# Mutating a minibinder against a Sphingobacterium iron transport protein

The target was the iron complex transport system substrate-binding protein from Sphingobacterium.

Target sequence: MEEFNFYTNLYKEKLQNAPHEAEYLDEEINILIHKLKFIPQEQRPTVLIVEQRSGFEPIYNDQLLDSVQIAGGSLLQEKFDNPSTLLIVQDNERLYGELSVLLEDDLLARTNAVLANQVYIIQKNDLGLNKEDFLEDVEICAEILQPKYFIYGHQGKDWVKFDLA

Starting binder sequence: GLSKAERIERVINKFLQRVRFLLQFMAQRFEAAYREGDKEEMERLLEVAEEQLEEILASFLAELAEIRENN

Backbone model:
């Protein structure tokens, strides 16, 4: 099955270079896959991820795609796709002075995520950019997207829910 | 459209929202630093809060001045 192409390639690479790490990664990822196996598509939050550093423009790559999908969500590419959950990757501490700009962008302001106050700040500024952090990226997403099933201890350190109201 | 009073109200509400966002961020960051016993980070966070509040205030005053000068 070609589902999760980034993860599969990462696993193969680790199996060759660090078999013990590959075994650990496989065990942890399969726990998530197993726990979320039967959640129907309509119960998988749609997610848009935007960056402070780019003025809240969307980010999309194969690592993020797999991280969100394994964590029980569906990654969107565009502001007009109307996500149910918005993740904001923080670059620096000027974010809280800049966050009101998000509400001036009509496309973002009208999303279900913003209207339902489902906005999360990701304090790990390289989310989806470092393959060695793949498991951590998945865990962060899972705590946010499927909180009923997962607690890893990332809340407060790597992400917070932000109250726009 | 908007009356002068309505424009002023929007600027005030924007200012209050930015202060509320700043306070929410700072409370979360300060609590984390306190739990770690990181006094240096706590001092740094207070400096960051002052700098950000000064920027928020300056922006607020500039927007008010623009409304008073331009209707």
């Amino acid at each position: 099955m070609e589902e999760f192409n980034f993860y599969t390639n990462l696993y193969k690479e680790k199996l060759q270079n660090a078999p013990h790490e590959a075994e650990y990664l496989d065990e942890e990822i399969n726990i998530l896959i197993h726990k979320l196996k039967f959640i129907p598509q309509e119960q998988r939050p749609t997610v848009l991820i935007v960056e402070q550093r780019s003025g809240f423009e969307p980010i999309y790559n194969d690592q993020l795609l797999d991280s969100v999908q394994i964590a029980g969500g569906s990654l969107l590419q565009e502001k007009f796709d109307n996500p149910s959950t918005l993740l904001i990757v923080q670059d620096n501490e000027r974010l809280y002075g800049e966050l009101s700009v998000l509400l001036e962008d009509d496309l973002l302001a009208r999303t279900n995520a913003v209207l339902a106050n489902q906005v999360y700040i990701i304090q790990k500024n390289d989310l989806g950019l470092n393959k060695e952090d793949f498991l951590e990226d998945v865990e962060i997403c899972a705590e946010i997207l499927q909180p009923k099933y997962f607690i890893y201890g990332h809340q407060g350190k790597d992400w917070v829910k932000f109250d726009l109201a | 459209g908007l009356s002068k009073a309505e424009r002023i109200e929007r600027v005030i509400n924007k200012f209050l929202q930015r202060v509320r966002f700043l306070l929410q961020f700072m409370a979360q960051r300060f609590e984390a630093a306190y739990r770690e016993g990181d006094k240096e980070e706590m001092e740094r966070l207070l400096e960051v809060a002052e700098e950000q509040l000064e920027e928020i205030l300056a922006s607020f005053l500039a927007e008010l001045a623009e409304i008073r000068e331009n209707n």

All structures and effects on binding were computed, not measured, with each outcome reflecting how a predicted interface was rated.

## 1. L22S

L22S appeared detrimental to predicted binding. L22, on the binder's first helix, had rested against target Y96, and with serine there the binder could not be placed reliably. A small polar side chain probably covered the aromatic ring too poorly in this starting context. The starting sequence remained the working design.

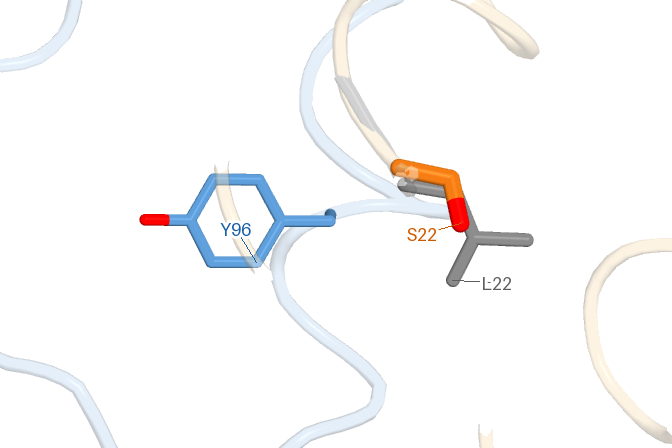
L22S beside target Y96, with the old side chain in gray, the new one in orange and the target in blue. These views use one predicted model apiece and draw its polar contacts as dashes; some don't hold up in repeat predictions, and the text doesn't count them.

## 2. Q17M/R18H/M26L/R44Q

It seemed that Q17M/R18H/M26L/R44Q, placed in the working design, was inconsequential for modelled binding. On the first helix, M17 lay against target S100 and L103, which glutamine had only grazed. H18 kept the hydrogen bond to the backbone of target G97 and added one to S100.

Against that, L26 lost methionine's contact with target Y96, and Q44, on the second helix, gave up the salt bridge to target E93. Binder F25 also lost part of its hydrophobic packing. Gains and losses may have cancelled, and the mutations were not kept.

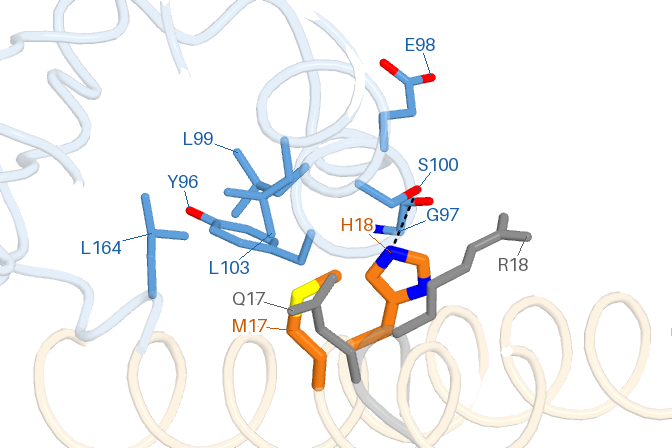
R18H and Q17M with nearby target residues, including G97, S100 and L103.

## 3. Q24K/F25D/V48F

After Q24K/F25D/V48F, predicted binding was greatly reduced. Binder F25 had sat among target L95, Y96, L99, I121 and F162, while Q24 bonded to the backbone of target D163 and V48 touched target E93 and Y96. The variant gave no trustworthy complex and was dropped. Burying aspartate in a hydrophobic patch was a likely cost, although its effect was not isolated.

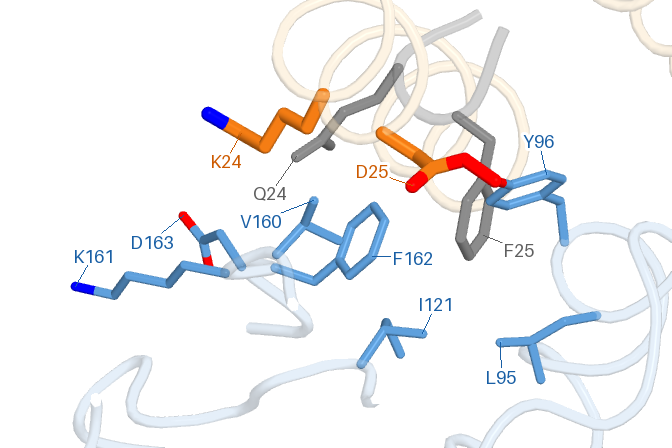
F25D and Q24K with target residues including Y96, I121, F162 and D163.

## 4. Q52H

Predicted binding strength for the Q52H variant was far higher than for the working design. Q52, on the second helix, had only skimmed target E93, R94 and G97. Histidine hydrogen-bonded to the backbone of target E93 and leaned on Y96. Binder R29 also came against that tyrosine, while binder R18 lost its bond to target G97. A flat, polar ring plausibly suited a site offering both an aromatic surface and exposed backbone. Q52H was carried forward.

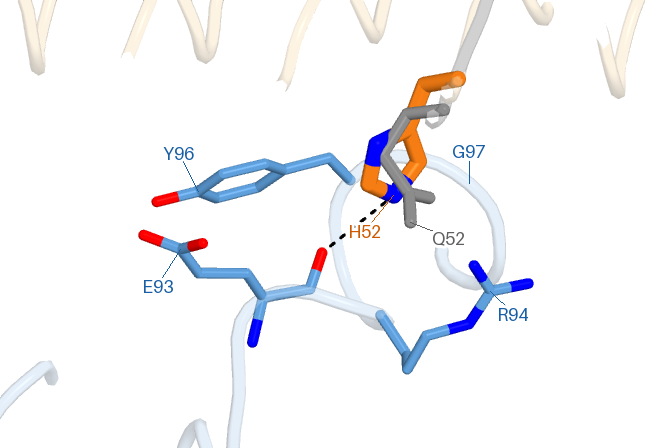
Q52H with target E93, R94, Y96 and G97.

## 5. F21Y/F25L/I56Y

F21Y/F25L/I56Y appeared beneficial to computed binding. Y21 covered less of the target than phenylalanine had, retaining L99 and F162. L25 kept target Y96, I121 and F162, and traded L95 and L99 for V160. On the second helix, where I56 had made no lasting contact, tyrosine reached target G97 and hydrogen-bonded to its backbone.

Binder R29 also gained a salt bridge to target E93, while binder K14 lost its bridge to target E104. Glycine leaves its backbone accessible, which may have suited Y56, but no single mutation could be credited. All three entered the working design.

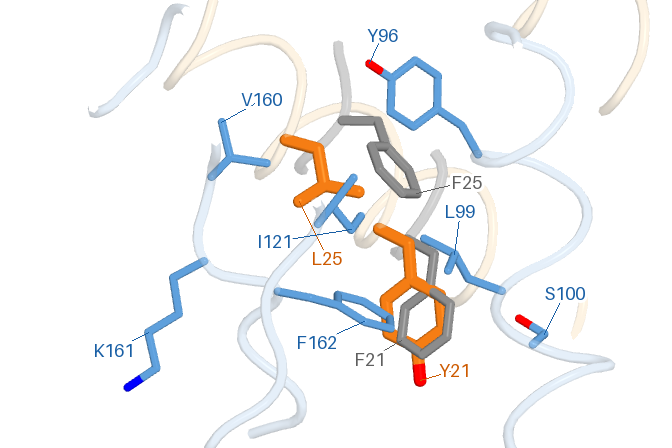
F25L and F21Y with target residues including Y96, L99, I121, V160 and F162.

## 6. M26F

In the working design, M26F seemed strongly unfavorable to predicted binding. M26, on the first helix, had lain against target Y96, and the variant had no dependable binding mode. Leucine had been tolerated here in variant 2, among other changes, so the rigid bulk of phenylalanine was a likelier problem than the loss of methionine. M26 stayed.

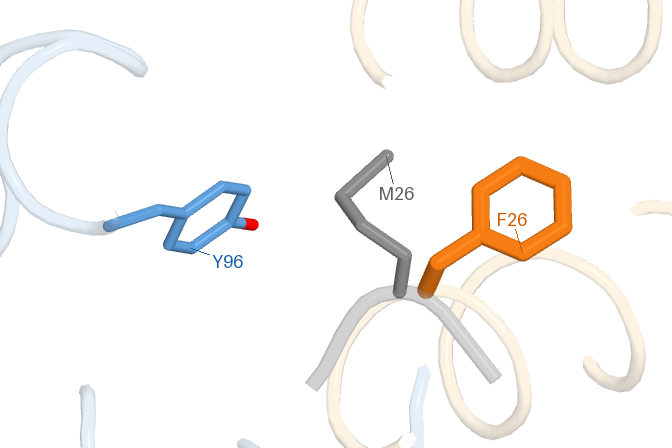
M26F beside target Y96.

## 7. Y21R/Q24I/E36Y/V48A

Modelled binding after Y21R/Q24I/E36Y/V48A fell sharply. The mutations put a charge where Y21 had met target L99 and F162, and removed the side chains that bonded to the target's D163 backbone and paired with its K157. They also shortened V48 beside target E93. Any of these could have mattered, and the complex was too uncertain to tell which. None was retained.

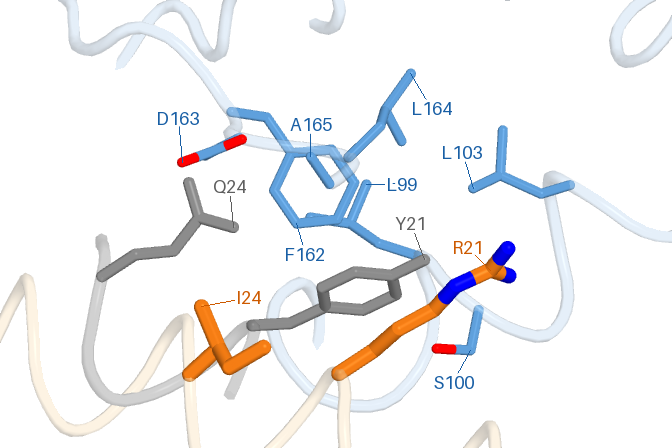
Y21R and Q24I with target residues including L99, F162 and D163.

## 8. L22A/L25E/R44H

The L22A/L25E/R44H variant was expected to bind far more weakly than the working design. Both leucines had touched target Y96, and R44 had formed a salt bridge with target E93. No reliable placement emerged, and the variant was discarded. As in variant 3, a carboxylate at binder position 25 was a plausible cause, though again it did not come alone.

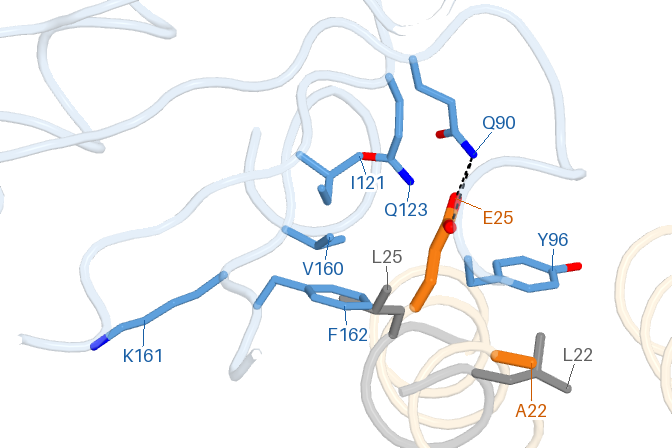
L25E and L22A with target residues including Y96, I121, V160 and F162.

## 9. L22F/R29I/E36Y

L22F/R29I/E36Y appeared highly detrimental to predicted binding. R29, on the first helix, had paired with target E93, hydrogen-bonded to Y96 and touched Q123, and isoleucine could supply none of that polar chemistry. E36Y removed the charge facing target K157, while L22F may have crowded target Y96. Without a credible complex these remained inferences, and the working design stood.

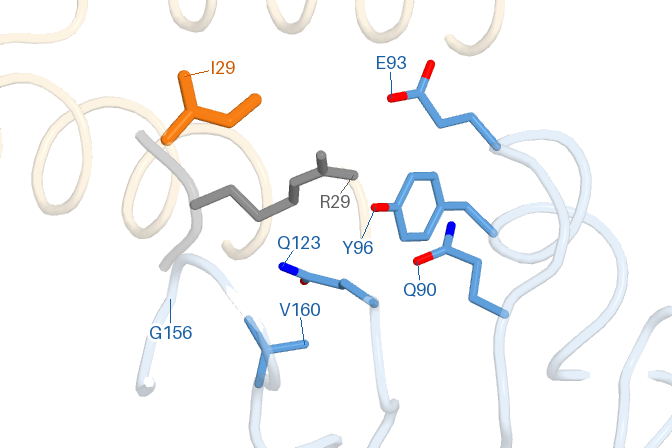
R29I, with the variant laid onto the earlier design's pose, near target residues including E93, Y96 and Q123.

## 10. L25H

It seemed that L25H was very unfavorable to computed binding. Leucine had nestled among target Y96, I121, V160 and F162, whereas histidine left the binder's position unresolved. This single mutation showed that position 25 mattered in its own right. Since phenylalanine had fitted there earlier, polarity was a more likely problem than size. L25 was kept.

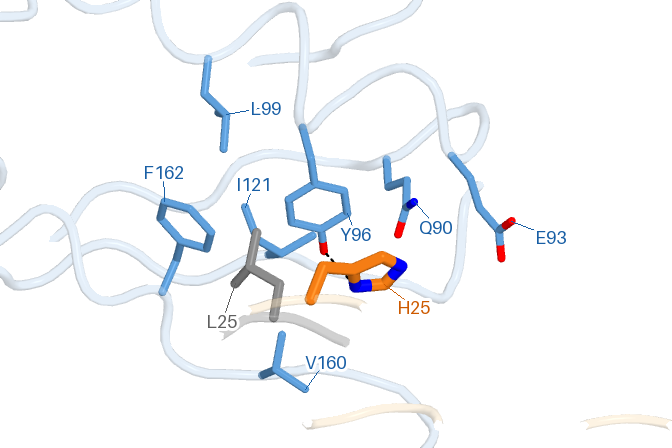
L25H with target residues including Y96, I121, V160 and F162.

## 11. L22N/Q24T/L25Y/M26I

After L22N/Q24T/L25Y/M26I, predicted binding was much reduced. The variant altered the first-helix cluster around target Y96 and shortened the side chain that had reached target D163. It yielded no convincing complex and was set aside. The hydroxyl of Y25 may have been hard to bury, and the β-branched threonine and isoleucine may have destabilized the helix.

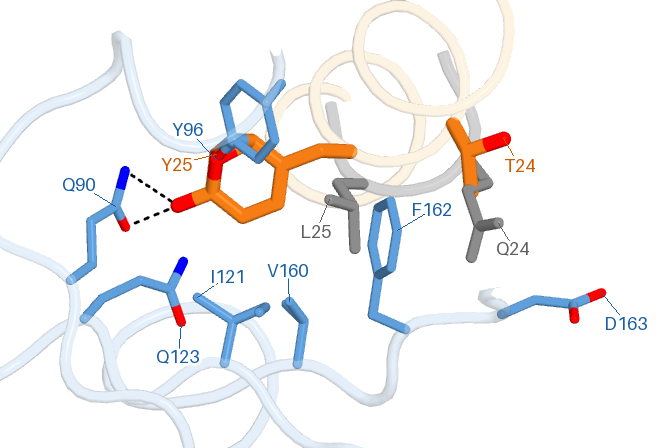
L25Y and Q24T with target residues including Y96, I121, F162 and D163.

## 12. R18Q/L22S/A58R/F60K

Computed binding strength for R18Q/L22S/A58R/F60K seemed higher than for the working design. Q18 hydrogen-bonded to the backbone of target G97, which R18 had by then only brushed. S22 made only glancing contact with target Y96 and G97, and positions 58 and 60 had no steady partner on the target before or after. Binder H52 lost its backbone bond to target E93 but met R94, and binder R29 settled against target E93.

L22S had been unfavorable alone in variant 1. The H52 and Y56 acquired since may have made the leucine dispensable, or the accompanying mutations may have outweighed its loss. All four were carried forward.

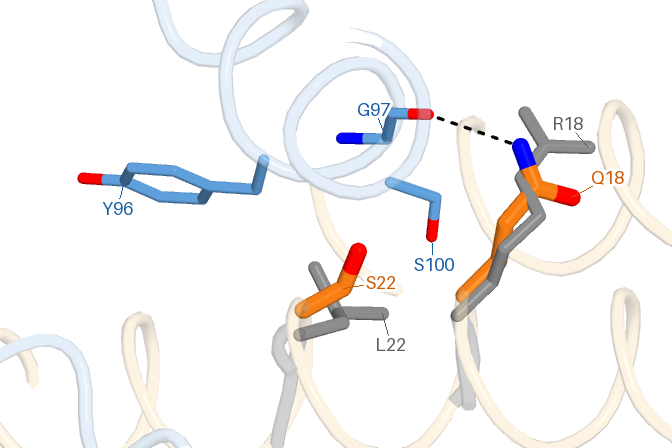
R18Q and L22S with target Y96, G97 and S100.

## 13. L25Q/A32S/E36K/H52E

L25Q/A32S/E36K/H52E appeared severely detrimental to modelled binding. Glutamine brought polarity to the hydrophobic site of L25, and serine replaced the alanine lying against target G156. K36 risked repulsion from target K157, as did E52 from target E93. The binder could not be positioned with confidence, so these possible costs were not separable, and the variant was rejected.

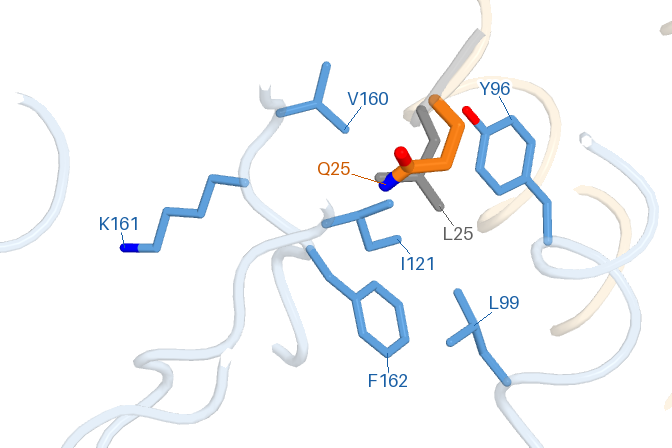
L25Q, with the variant laid onto the earlier design's pose, near target residues including Y96, I121, V160 and F162.

## 14. R10K

Placed in the working design, R10K seemed inconsequential for predicted binding. Neither side chain at this first-helix position engaged the target consistently, and the positive charge was conserved, which probably explained the indifference. R10 was retained.

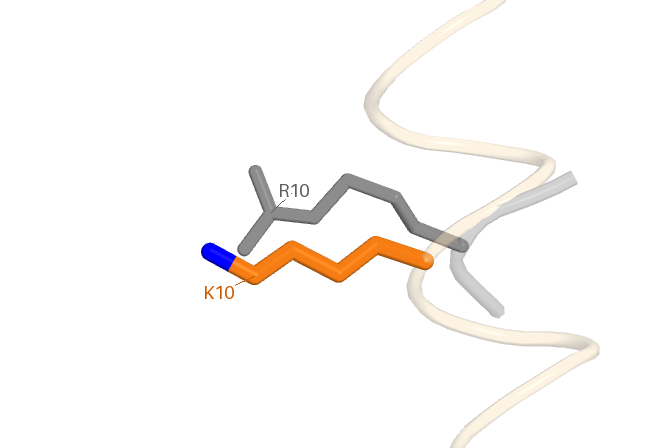
R10K, with no target residue close enough to be drawn.

## 15. V48S

Binding after V48S was, by prediction, reduced. Valine on the second helix had rested against target E93. Serine hydrogen-bonded to that glutamate instead, and binder R29 lost its packing against it. A bond competing with water may have been a poor exchange for the nonpolar contact. V48 stayed.

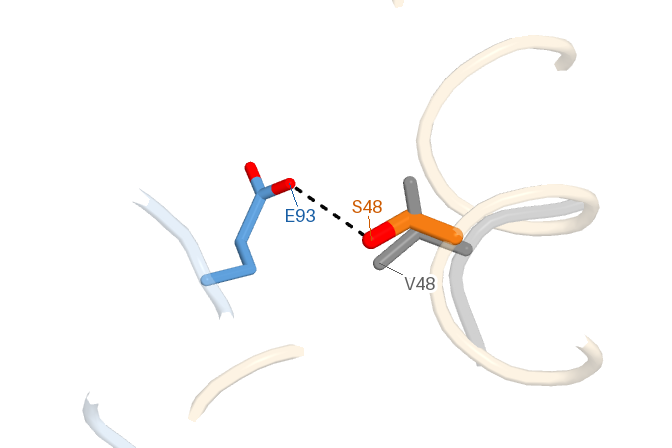
V48S beside target E93.

## 16. Q17L

Predicted binding strength for the Q17L variant seemed lower than for the working design. Q17 by now hydrogen-bonded to target S100, and leucine kept the contact without the bond. The serine hydroxyl apparently preferred a polar partner in this setting. Methionine had been tolerated in variant 2, but alongside other mutations and before this bond had formed. Q17L was not adopted.

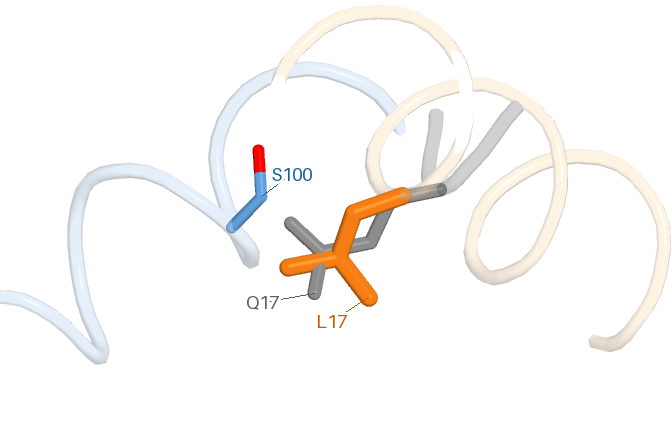
Q17L beside target S100.

## 17. F30I

F30I appeared inconsequential for computed binding. Neither residue at this first-helix position held a contact with the target, so the hydrophobic swap presumably left the interface undisturbed. It was not carried forward.

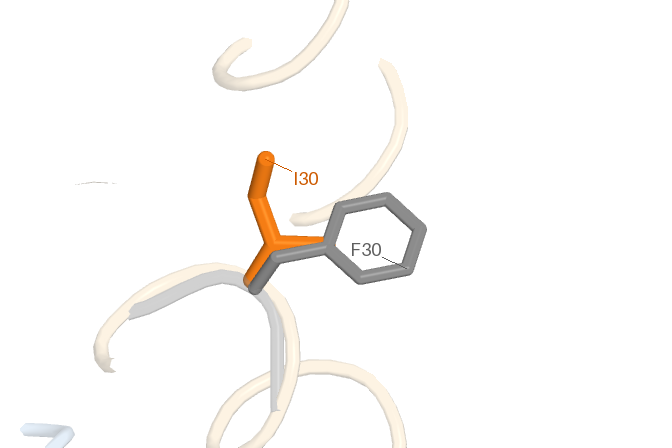
F30I, with no target residue near enough to be drawn.

## The final design and what the target favors

The best design was variant 12, which carried R18Q/F21Y/L22S/F25L/Q52H/I56Y/A58R/F60K relative to the start. Its interface was confidently modelled, and its predicted binding was far better than that of the starting design.

Final binder sequence: GLSKAERIERVINKFLQQVRYSLQLMAQRFEAAYREGDKEEMERLLEVAEEHLEEYLRSKLAELAEIRENN

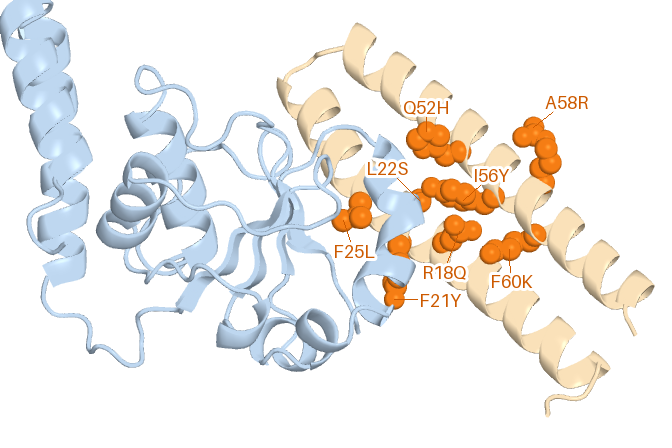
The whole final complex, with the target in pale blue, the binder in pale orange and the side chains that differ from the start as orange spheres.

The predictions favored a first helix that covered the target's hydrophobic surface, with binder Y21 on target L99 and F162, binder L25 among target Y96, I121, V160 and F162, and a flexible M26 beside target Y96. Position 25 accepted leucine or phenylalanine. On the second helix, histidine at 52 gave the only gain traced to a single mutation, and Y56 reached target G97 as part of a favorable combination.

Polar contacts surrounded this core. Binder R29 and R44 paired with target E93, with binder V48 alongside, and binder E55 paired with target R94. Binder Q17 bonded to target S100, while binder Q18, Q24, Q28 and R35 bonded to the target backbone, although most of these contacts were never tested singly.

The predictions argued against polar or charged residues at binder position 25, phenylalanine at 26, serine at 48 and leucine at 17. They were indifferent to conservative changes at 10 and 30, and they suggested judging position 22 in context, since a serine that was unfavorable at the start ended up in the best design.